# Side-chain changes in a nanobody against a leucine-rich repeat protein

The target is a leucine-rich repeat domain-containing protein from Ruminococcus sp., or possibly one domain of it.

Target sequence: MDYLIENGVLIKVIDPEPSVIIPDSVRIIGSVAFLGCENITDVVIPKSVISIEKFAFAGCNKIEKITIPDSVKNIDFYAFAGCKNLCEVKILAKEVKINTYAFVDNTRLKHITIQSSISKG

Starting nanobody, numbered sequentially along the chain: QVQLQESGGGLVQAGGSLRLSCAASGTTISIYHMGWYRQAPGKQREWVAGILTNGFILYADFVKGRFTISRDNAKNTVFLQMNSLKPEDTAVYYCNRMQNSYFRGAIPWGKGTQVTVSS

The predicted pose of the binder on its target:
Amino acid sequence: MDYLIENGVLIKVIDPEPSVIIPDSVRIIGSVAFLGCENITDVVIPKSVISIEKFAFAGCNKIEKITIPDSVKNIDFYAFAGCKNLCEVKILAKEVKINTYAFVDNTRLKHITIQSSISKG
Amino acid sequence: QVQLQESGGGLVQAGGSLRLSCAASGTTISIYHMGWYRQAPGKQREWVAGILTNGFILYADFVKGRFTISRDNAKNTVFLQMNSLKPEDTAVYYCNRMQNSYFRGAIPWGKGTQVTVSS
């Protein structure tokens, strides 16, 4: 498994393994970085990340739980769209902008656990 | 050289249907996550629908239930079946790979196909 990272932006993951620990050199999880990655079951987002861009995890069908660290300021449009098995999202961020449709088409997502104030754009 | 050619647009009355086509040359589109986008005058281009390499399909919330994206790999073509059209669907429609804006090898946008929905 390899990461294409340029200037702190995770652009793409190559040959992803089921368990992904995003490197702490990543500040931005780039648009479409994990789009349609159907084999990933676990993702660790490091505290270096400040932005999760459009479609970053869209169609990641095997992720069941994800934690958004308190460093994240922005979750962009469709970032987690169509994560069909996603049932738990824990948001540790105190001030995060969650853009429209970030969690659209998540049929198993019943609750988003929020431990801080959330700003919506 | 990769080229995308959109077709199938036109003038229709509200409630009508259109089928858009996106024919590709210079590449095999089955290897890409493909999307339809639209741009109305004075607005930014917005994503409409996507079909992923594994066949998974995504729609923007505003088109829910009205549009169907599909792909014919033998024809190297992506389609958008648009039903129950509304005046607010009036736009130029484009196809492209769903890709990161930081890529230097981005596929150039085609000319698009105009969809005009009269009330």
């Amino acid at each position: 498994m390899d990461y294409l990272i340029e200037n702190g932006v995770l652009i793409k993951v190559i040959d992803p393994e089921p368990s992904v620990i995003i490197p702490d050199s990543v500040r931005i999880i780039g648009s479409v970085a994990f789009l349609g990655c159907e084999n990933i079951t676990d993702v660790v987002i490091p505290k270096s990340v400040i932005s999760i861009e459009k479609f970053a995890f869209a169609g990641c069908n095997k992720i069941e739980k994800i934690t958004i660290p308190d460093s994240v300021k922005n979750i962009d449009f469709y970032a987690f769209a169509g994560c069909k098995n996603l049932c738990e999202v824990k948001i540790l961020a105190k001030e995060v902008k969650i853009n429209t449709y970030a969690f659209v088409d998540n049929t198993r997502l019943k609750h988003i656990t929020i431990q801080s104030s959330i700003s919506k754009g | 050289q990769v080229q995308l050619q959109e077709s199938g647009g036109g003038l229709v009355q509200a409630g009508g249907s259109l089928r858009l086509s996106c024919a590709a040359s210079g590449t095999t589109i089955s290897i890409y996550h493909m999307g339809w986008y639209r741009q109305a005058p004075g607005k930014q281009r917005e994503w409409v629908a996507g079909i992923l390499t594994n066949g998974f399909i995504l729609y923007a919330d505003f088109v829910k239930g009205r549009f169907t994206i599909s792909r014919d790999n033998a024809k190297n073509t992506v389609f958008l079946q648009m039903n129950s059209l509304k005046p607010e669907d009036t736009a130029v429609y484009y196809c492209n790979r769903m890709q990161n804006s930081y890529f230097r090898g981005a596929i150039p946008w085609g000319k698009g196909t105009q969809v005009t929905v009269s009330s």

All structures and binding effects here are computed rather than measured, so they may be mistaken.

## The CDR2 loop

Does phenylalanine in place of Leu58 make the starting nanobody a better or a worse binder?

Neither; predicted binding stays comparable. Leucine rests on target Ala81, and the ring also reaches target Phe55 and Ala58. The added contact brings no clear benefit, so the starting design remains the running best.

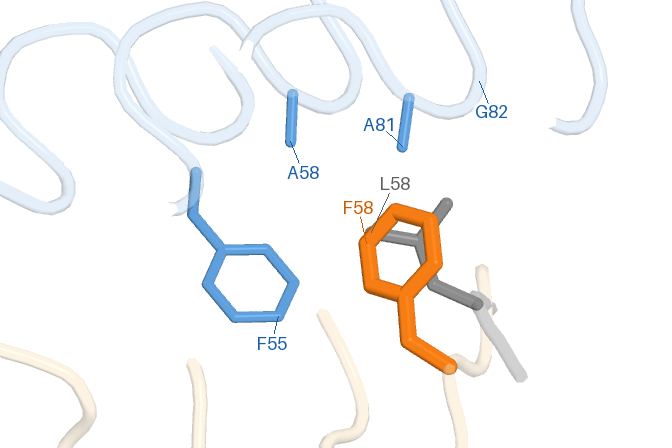
Phenylalanine (new, orange) in place of Leu58 (old, gray), with target Phe55, Ala58 and Ala81 in blue. Only one of the repeated predictions is pictured each time, with dashes for its possible hydrogen bonds; the discussion ignores those that don't recur across predictions.

Could you say whether valine in place of Leu58 is a favourable change?

No, it is predicted to be unfavourable. No reliable bound arrangement emerges, so it is only a guess that the shorter side chain cannot reach target Ala81.

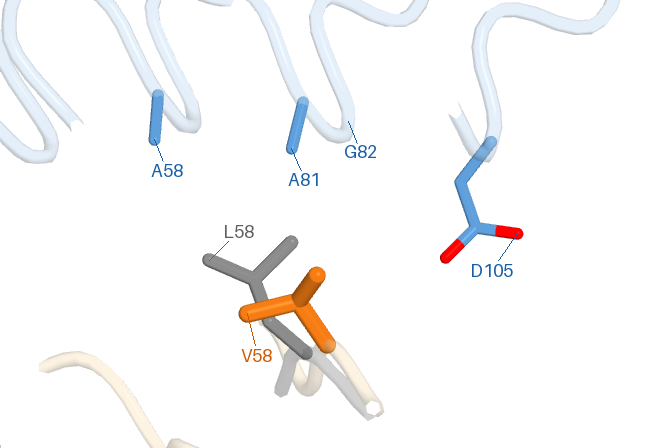
Valine in place of Leu58, with target Ala58 and Ala81.

Is tyrosine in place of Phe56 an upgrade over the running best?

Yes, it's a predicted upgrade, and it is carried forward. The ring still lies against target Gly59, Gly82 and Lys84, and the residue now hydrogen-bonds to the target's Asp105 and Gly82 backbone. The added hydroxyl probably suits this polar patch.

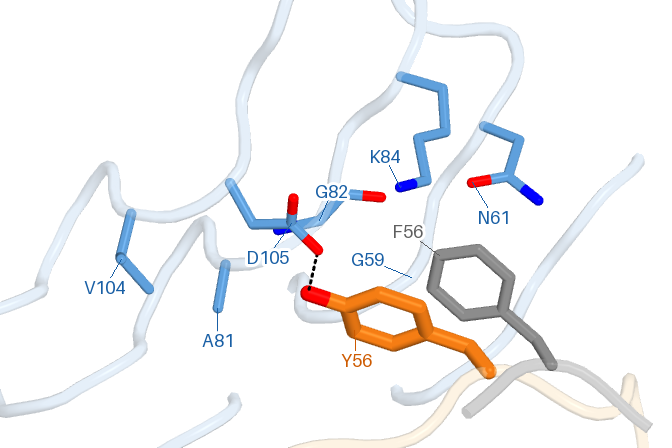
Tyrosine in place of Phe56, with target Gly82, Lys84 and Asp105.

## Across CDR3 and CDR2

Could you assess whether lysine in place of Tyr102 makes a better or a worse binder?

A far better one in the prediction, and this candidate becomes the running best. Tyrosine only grazes target Val9, and lysine lightly brushes target Glu6, Val9 and Ile11. Elsewhere, binder Asn54 gains a hydrogen bond to the target's Gly59 backbone and binder Phe103 meets target Leu4, while binder Asn100 loses its packing against target Ser31. A positive charge near a glutamate may help, but such faint contacts hardly explain so large a gain.

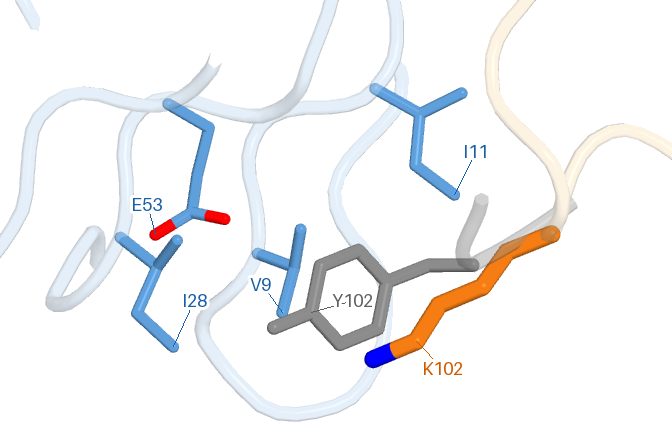
Lysine in place of Tyr102, with target Val9, Ile11 and Glu53.

Is aspartate in place of Asn54 favourable for binding?

No, the modelled effect is unfavourable. Asparagine sits against target Glu38 and bonds to the target's Gly59 backbone. Aspartate bonds to target Asn61 instead and brings a negative charge close to that glutamate, which probably repels it.

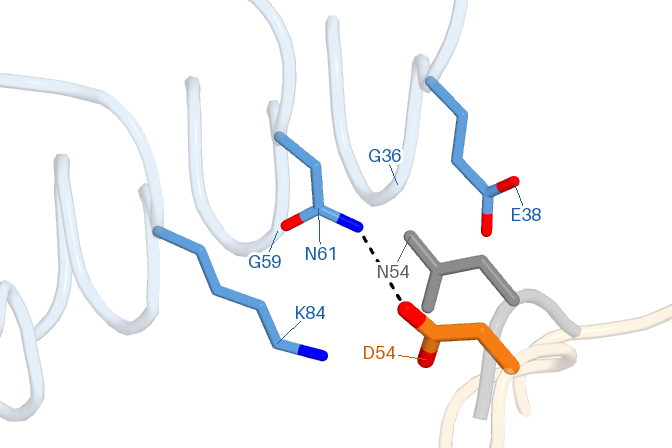
Aspartate in place of Asn54, with target Glu38, Gly59 and Asn61.

Would tyrosine in place of Asn100 be an upgrade?

No, it's a large predicted downgrade. Asparagine fits against target Ile11 and hydrogen-bonds to the target's Ser31 backbone. With tyrosine the nanobody cannot be placed with confidence, perhaps because the ring is too bulky.

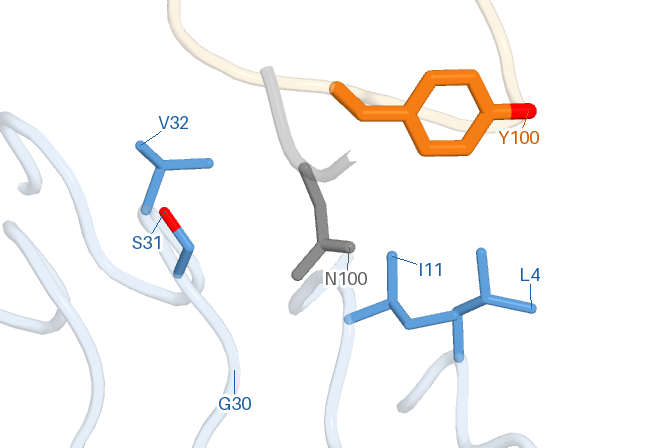
Tyrosine in place of Asn100, laid onto the earlier pose, with target Ile11 and Ser31.

Does lysine in place of Tyr59 give a better or a worse binder?

A worse binder is predicted. The backbone hydrogen bond from binder Tyr59 to target Tyr78 gives way to a faint touch. Binder Asn54 also loses its bond to target Gly59, and binder Tyr56 its packing against target Ala81 and Asp105. Tyrosine at 59 may help indirectly, by positioning CDR2.

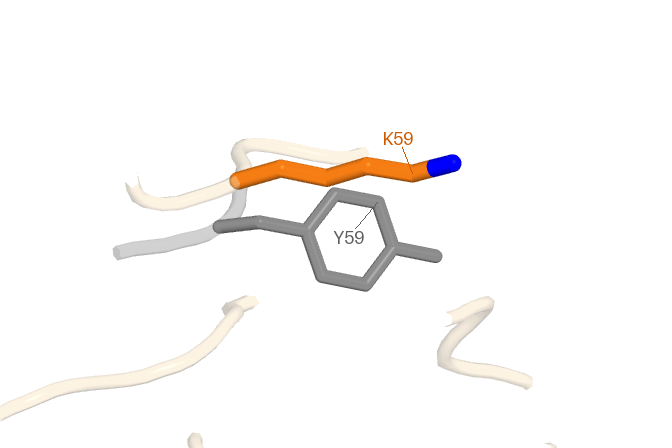
Lysine in place of the binder's Tyr59.

Could you say whether methionine in place of Tyr59 is favourable?

No, it is computed to be unfavourable. The bond to target Tyr78 goes again, as do binder Asn54's bond to target Gly59 and binder Tyr56's packing against target Asp105. Methionine is neutral, which suggests that losing the ring matters apart from any charge.

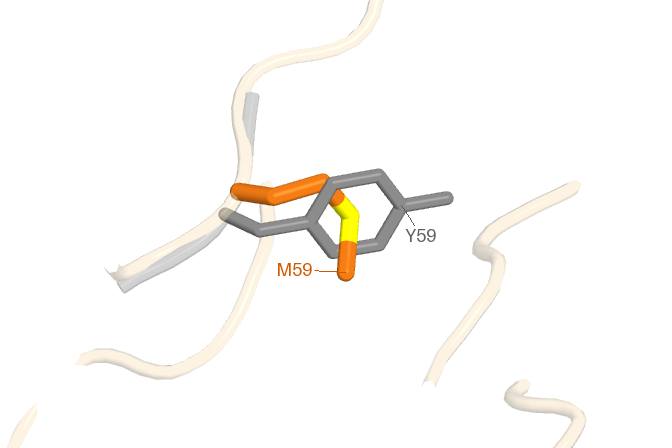
Methionine in place of the binder's Tyr59.

Is glutamine in place of Tyr56 an upgrade over the running best?

No, it's a predicted sideways move, and tyrosine stays. Glutamine gives up target Ala81 and Asp105 but keeps the bond to the target's Gly82 backbone, bonds to target Asn61 and leans on target Lys84. Binder Asn54 loses its bond to target Gly59, and binder Leu58 its contact with target Phe55. A polar amide can apparently stand in for the ring.

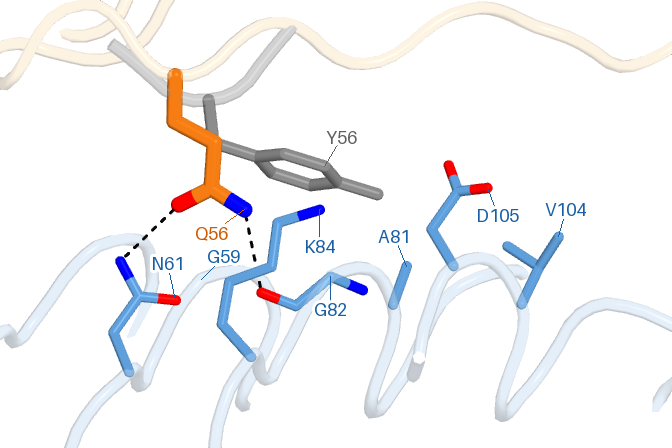
Glutamine in place of Tyr56, with target Asn61, Gly82 and Lys84.

## The loops around target Ile11, Leu35 and Tyr78

Do isoleucine in place of Leu58, lysine in place of Tyr59, leucine in place of Arg97 and threonine in place of Asn100 together make a better or a worse binder?

A far worse one, by prediction. The candidate removes a possible repulsion between binder Arg97 and target Lys12, but also alters the residues that meet target Phe55, Tyr78, Ile11 and Ser31. No dependable pose results, and no single change can be blamed.

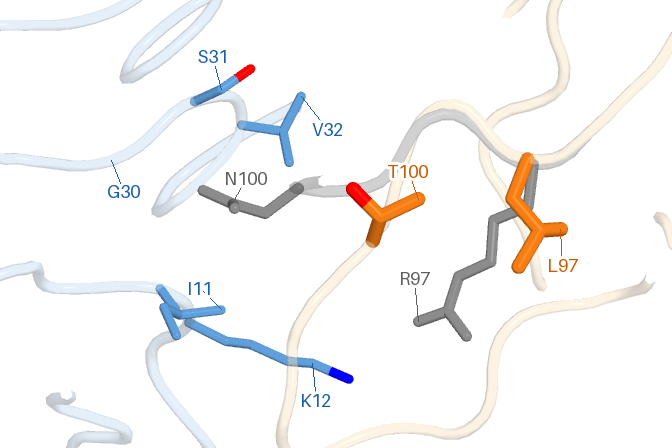
Threonine in place of Asn100 and leucine in place of Arg97, laid onto the earlier pose, with target Ile11, Lys12 and Ser31.

Is leucine in place of Met98 a favourable change?

No, it is predicted to be strongly unfavourable. Methionine touches both target Leu35 and Phe55, while leucine reaches only the former. Both side chains are hydrophobic, so methionine's length and flexibility probably make the difference.

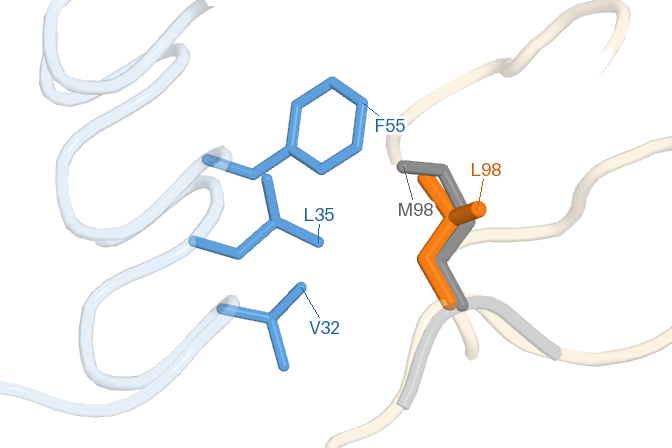
Leucine in place of Met98, with target Leu35 and Phe55.

Are lysine in place of His33, tryptophan in place of Tyr56, histidine in place of Tyr59 and histidine in place of Arg97 together an upgrade?

No, they are a predicted downgrade. The nanobody adopts a different pose. Its Lys33 keeps the hydrogen bond to the target's Leu35 backbone but loses the packing there, and its Trp56 finds no lasting partner. Binder His59 skims target Lys54 and Phe55 instead of bonding to target Tyr78, while binder His97 makes a backbone hydrogen bond to target Lys12. The effects cannot be separated.

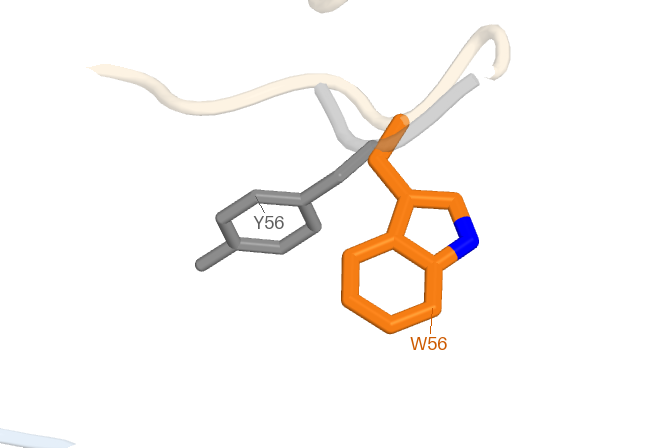
Tryptophan in place of Tyr56, with the old binder laid onto the new pose.

Could you assess whether glutamine in place of Asn100 makes a better or a worse binder?

A far worse binder is expected. Glutamine holds neither target Ile11 nor the target's Ser31 backbone, the pose shifts, and binder Asn54 loses its bond to target Gly59. The same amide now sits one carbon farther out, suggesting that this site needs a precise length.

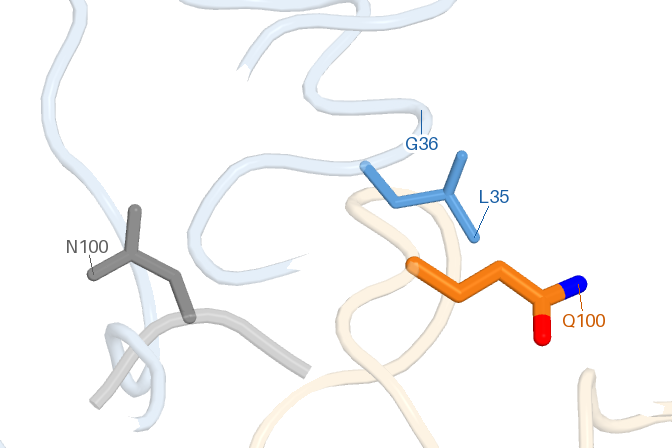
Glutamine in place of Asn100, with the old binder laid onto the new pose and target Leu35 and Gly36 drawn.

Would glutamate in place of Tyr59 be favourable?

No, it is modelled as very unfavourable. The bond to target Tyr78 fades to a light touch, and binder Asn54 again loses its bond to target Gly59. These contacts don't explain why glutamate costs more than lysine or methionine.

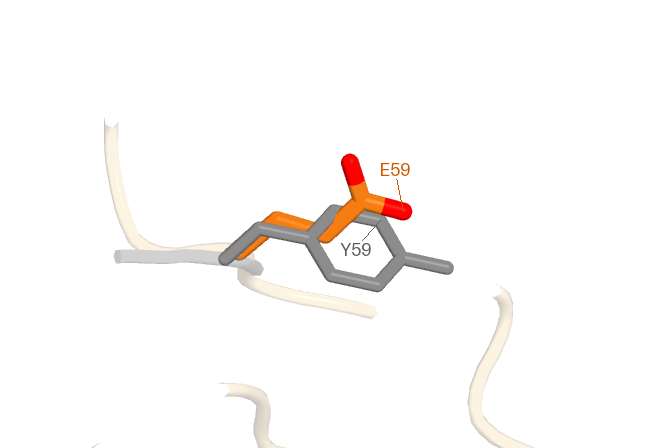
Glutamate in place of the binder's Tyr59.

Are asparagine in place of Tyr56, glutamate in place of Gln99, arginine in place of Lys102 and lysine in place of Arg104 together an upgrade?

Yes, they are a predicted upgrade, and all four enter the running best. Binder Asn56 gives up target Ala81 and Asp105, keeps the bond to the target's Gly82 backbone and adds one to target Asn61. Binder Arg102 settles against target Val9 and Ile11, which lysine only brushed, and forms a salt bridge with target Glu53. Binder position 99 still just grazes target Val32, and 104 still has no steady partner.

Elsewhere, binder Leu58 moves from target Phe55 to Ala81, binder Tyr59 loses its bond to target Tyr78, and binder Arg97 is no longer close to target Lys12. The salt bridge plausibly contributes, but no candidate isolates it.

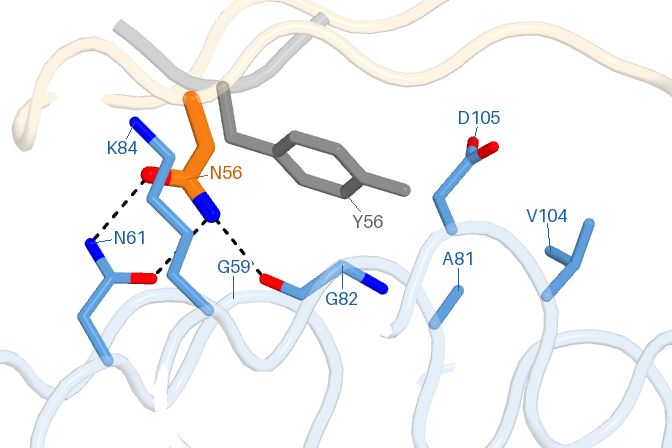
Asparagine in place of Tyr56, with target Asn61, Gly82 and Asp105.

## Around target Leu35, Glu38 and Asn61

Does aspartate in place of Leu52 give a better or a worse binder?

A far worse one is predicted. Leucine nestles against target Leu35, which aspartate scarcely reaches. The pose shifts: binder His33 loses its bond to the target's Leu35 backbone, and binder Asn54 its hold on target Glu38 and Gly59. New contacts with target Val32 and Ala58 do not compensate. A charge probably suits this hydrophobic spot poorly.

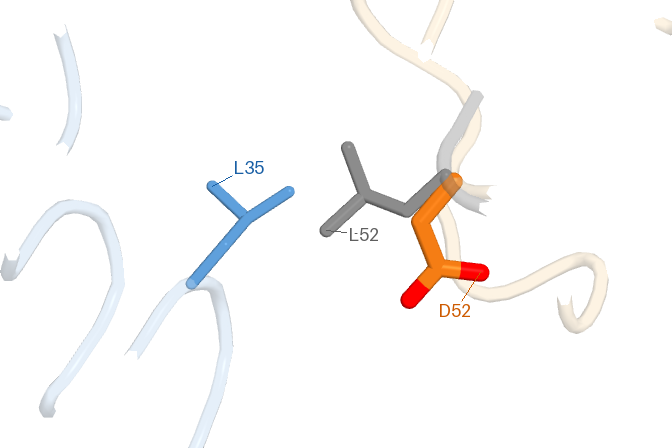
Aspartate in place of Leu52, with the old binder laid onto the new pose and target Leu35 drawn.

Is aspartate in place of Asn54 favourable in the present running best?

No, it is again predicted to be unfavourable. Asparagine bonds to the backbone of target Gly36 and Gly59. Aspartate loses those bonds and lies against the like-charged target Glu38, while binder Asn56 loses its bonds to target Asn61 and Gly82. Repulsion and the missing amide donor are the likely causes.

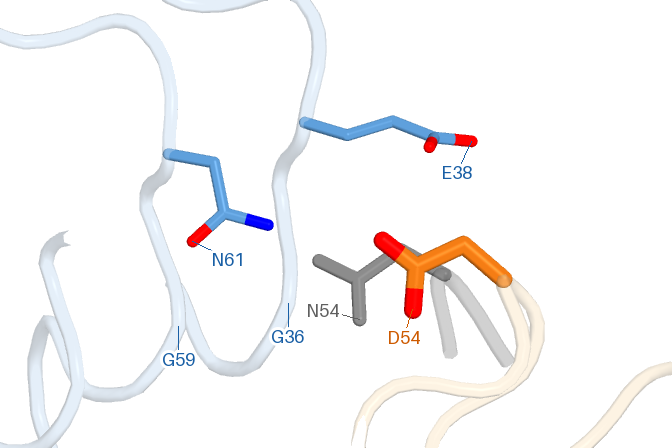
Aspartate in place of Asn54, with target Gly36, Glu38 and Gly59.

Is methionine in place of Asn56 an upgrade?

No, it's a predicted downgrade. Methionine lies against target Gly59, Gly82 and Lys84, as the original phenylalanine does, but forfeits the hydrogen bonds to target Asn61 and Gly82. Binder Asn54 also loses its bond to target Gly59. Packing alone seems worth less here than polar bonding.

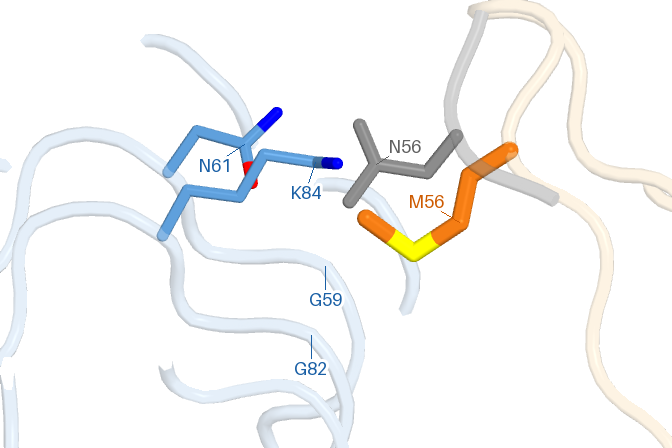
Methionine in place of Asn56, with target Asn61, Gly82 and Lys84.

Do tyrosine in place of His33, arginine in place of Leu52, tryptophan in place of Tyr59 and methionine in place of Asn100 together make a better or a worse binder?

A far worse one, as computed. Larger side chains replace those meeting target Leu35, Tyr78, Ile11 and Ser31, and no trustworthy pose is found. Crowding is possible, but there are no new contacts to show which change matters.

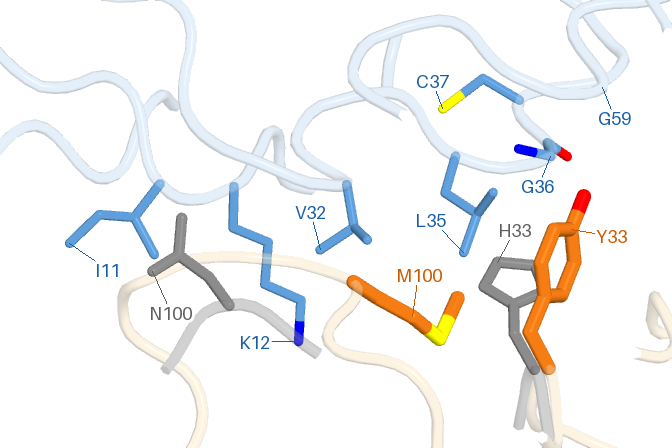
Methionine in place of Asn100 and tyrosine in place of His33, laid onto the earlier pose, with target Ile11 and Leu35.

## The whole interface

The best design overall is predicted to bind far better than the start, with a confidently modelled interface. It carries asparagine in place of Phe56, glutamate in place of Gln99, arginine in place of Tyr102 and lysine in place of Arg104.

Its sequence: QVQLQESGGGLVQAGGSLRLSCAASGTTISIYHMGWYRQAPGKQREWVAGILTNGNILYADFVKGRFTISRDNAKNTVFLQMNSLKPEDTAVYYCNRMENSRFKGAIPWGKGTQVTVSS

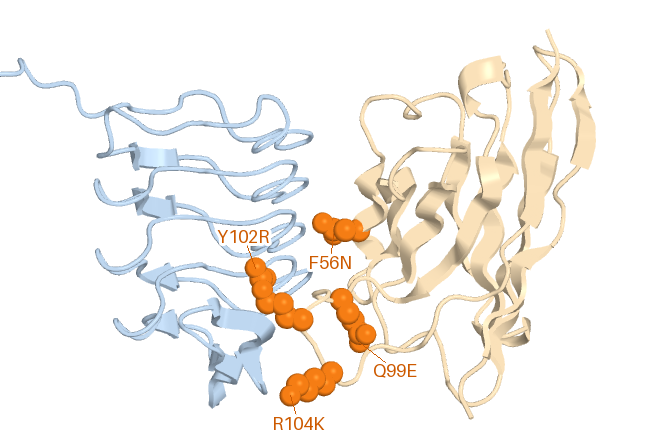
The final complex, with the target pale blue, the binder pale orange and side chains that differ from the start as orange spheres.

What does this target want from a binder?

The predictions favour a hydrophobic centre, with binder Leu52 on target Leu35, the long Met98 of the binder spanning target Leu35 and Phe55, and leucine or phenylalanine at binder position 58. Around it they favour hydrogen bonds to the target's backbone, from asparagine at binder positions 54 and 100 and from tyrosine, glutamine or asparagine at 56. At binder position 102 they favour a long, positively charged side chain.

Binder His33 on target Leu35 and binder Phe103 on target Leu4 and Ile11 also carry the modelled interface. So does the nanobody's framework, whose Trp47 meets target Phe55 and Tyr78, whose Asp61 meets target Tyr78 and Tyr101, and whose Lys64 pairs with target Asp105. None of these is changed alone, so their preferences remain open.

In the binder, the predictions advise against aspartate at 52 or 54, a purely hydrophobic residue at 56, valine at 58, leucine at 98 and a larger residue at 100. They also favour keeping Tyr59, despite its slight contact with the target.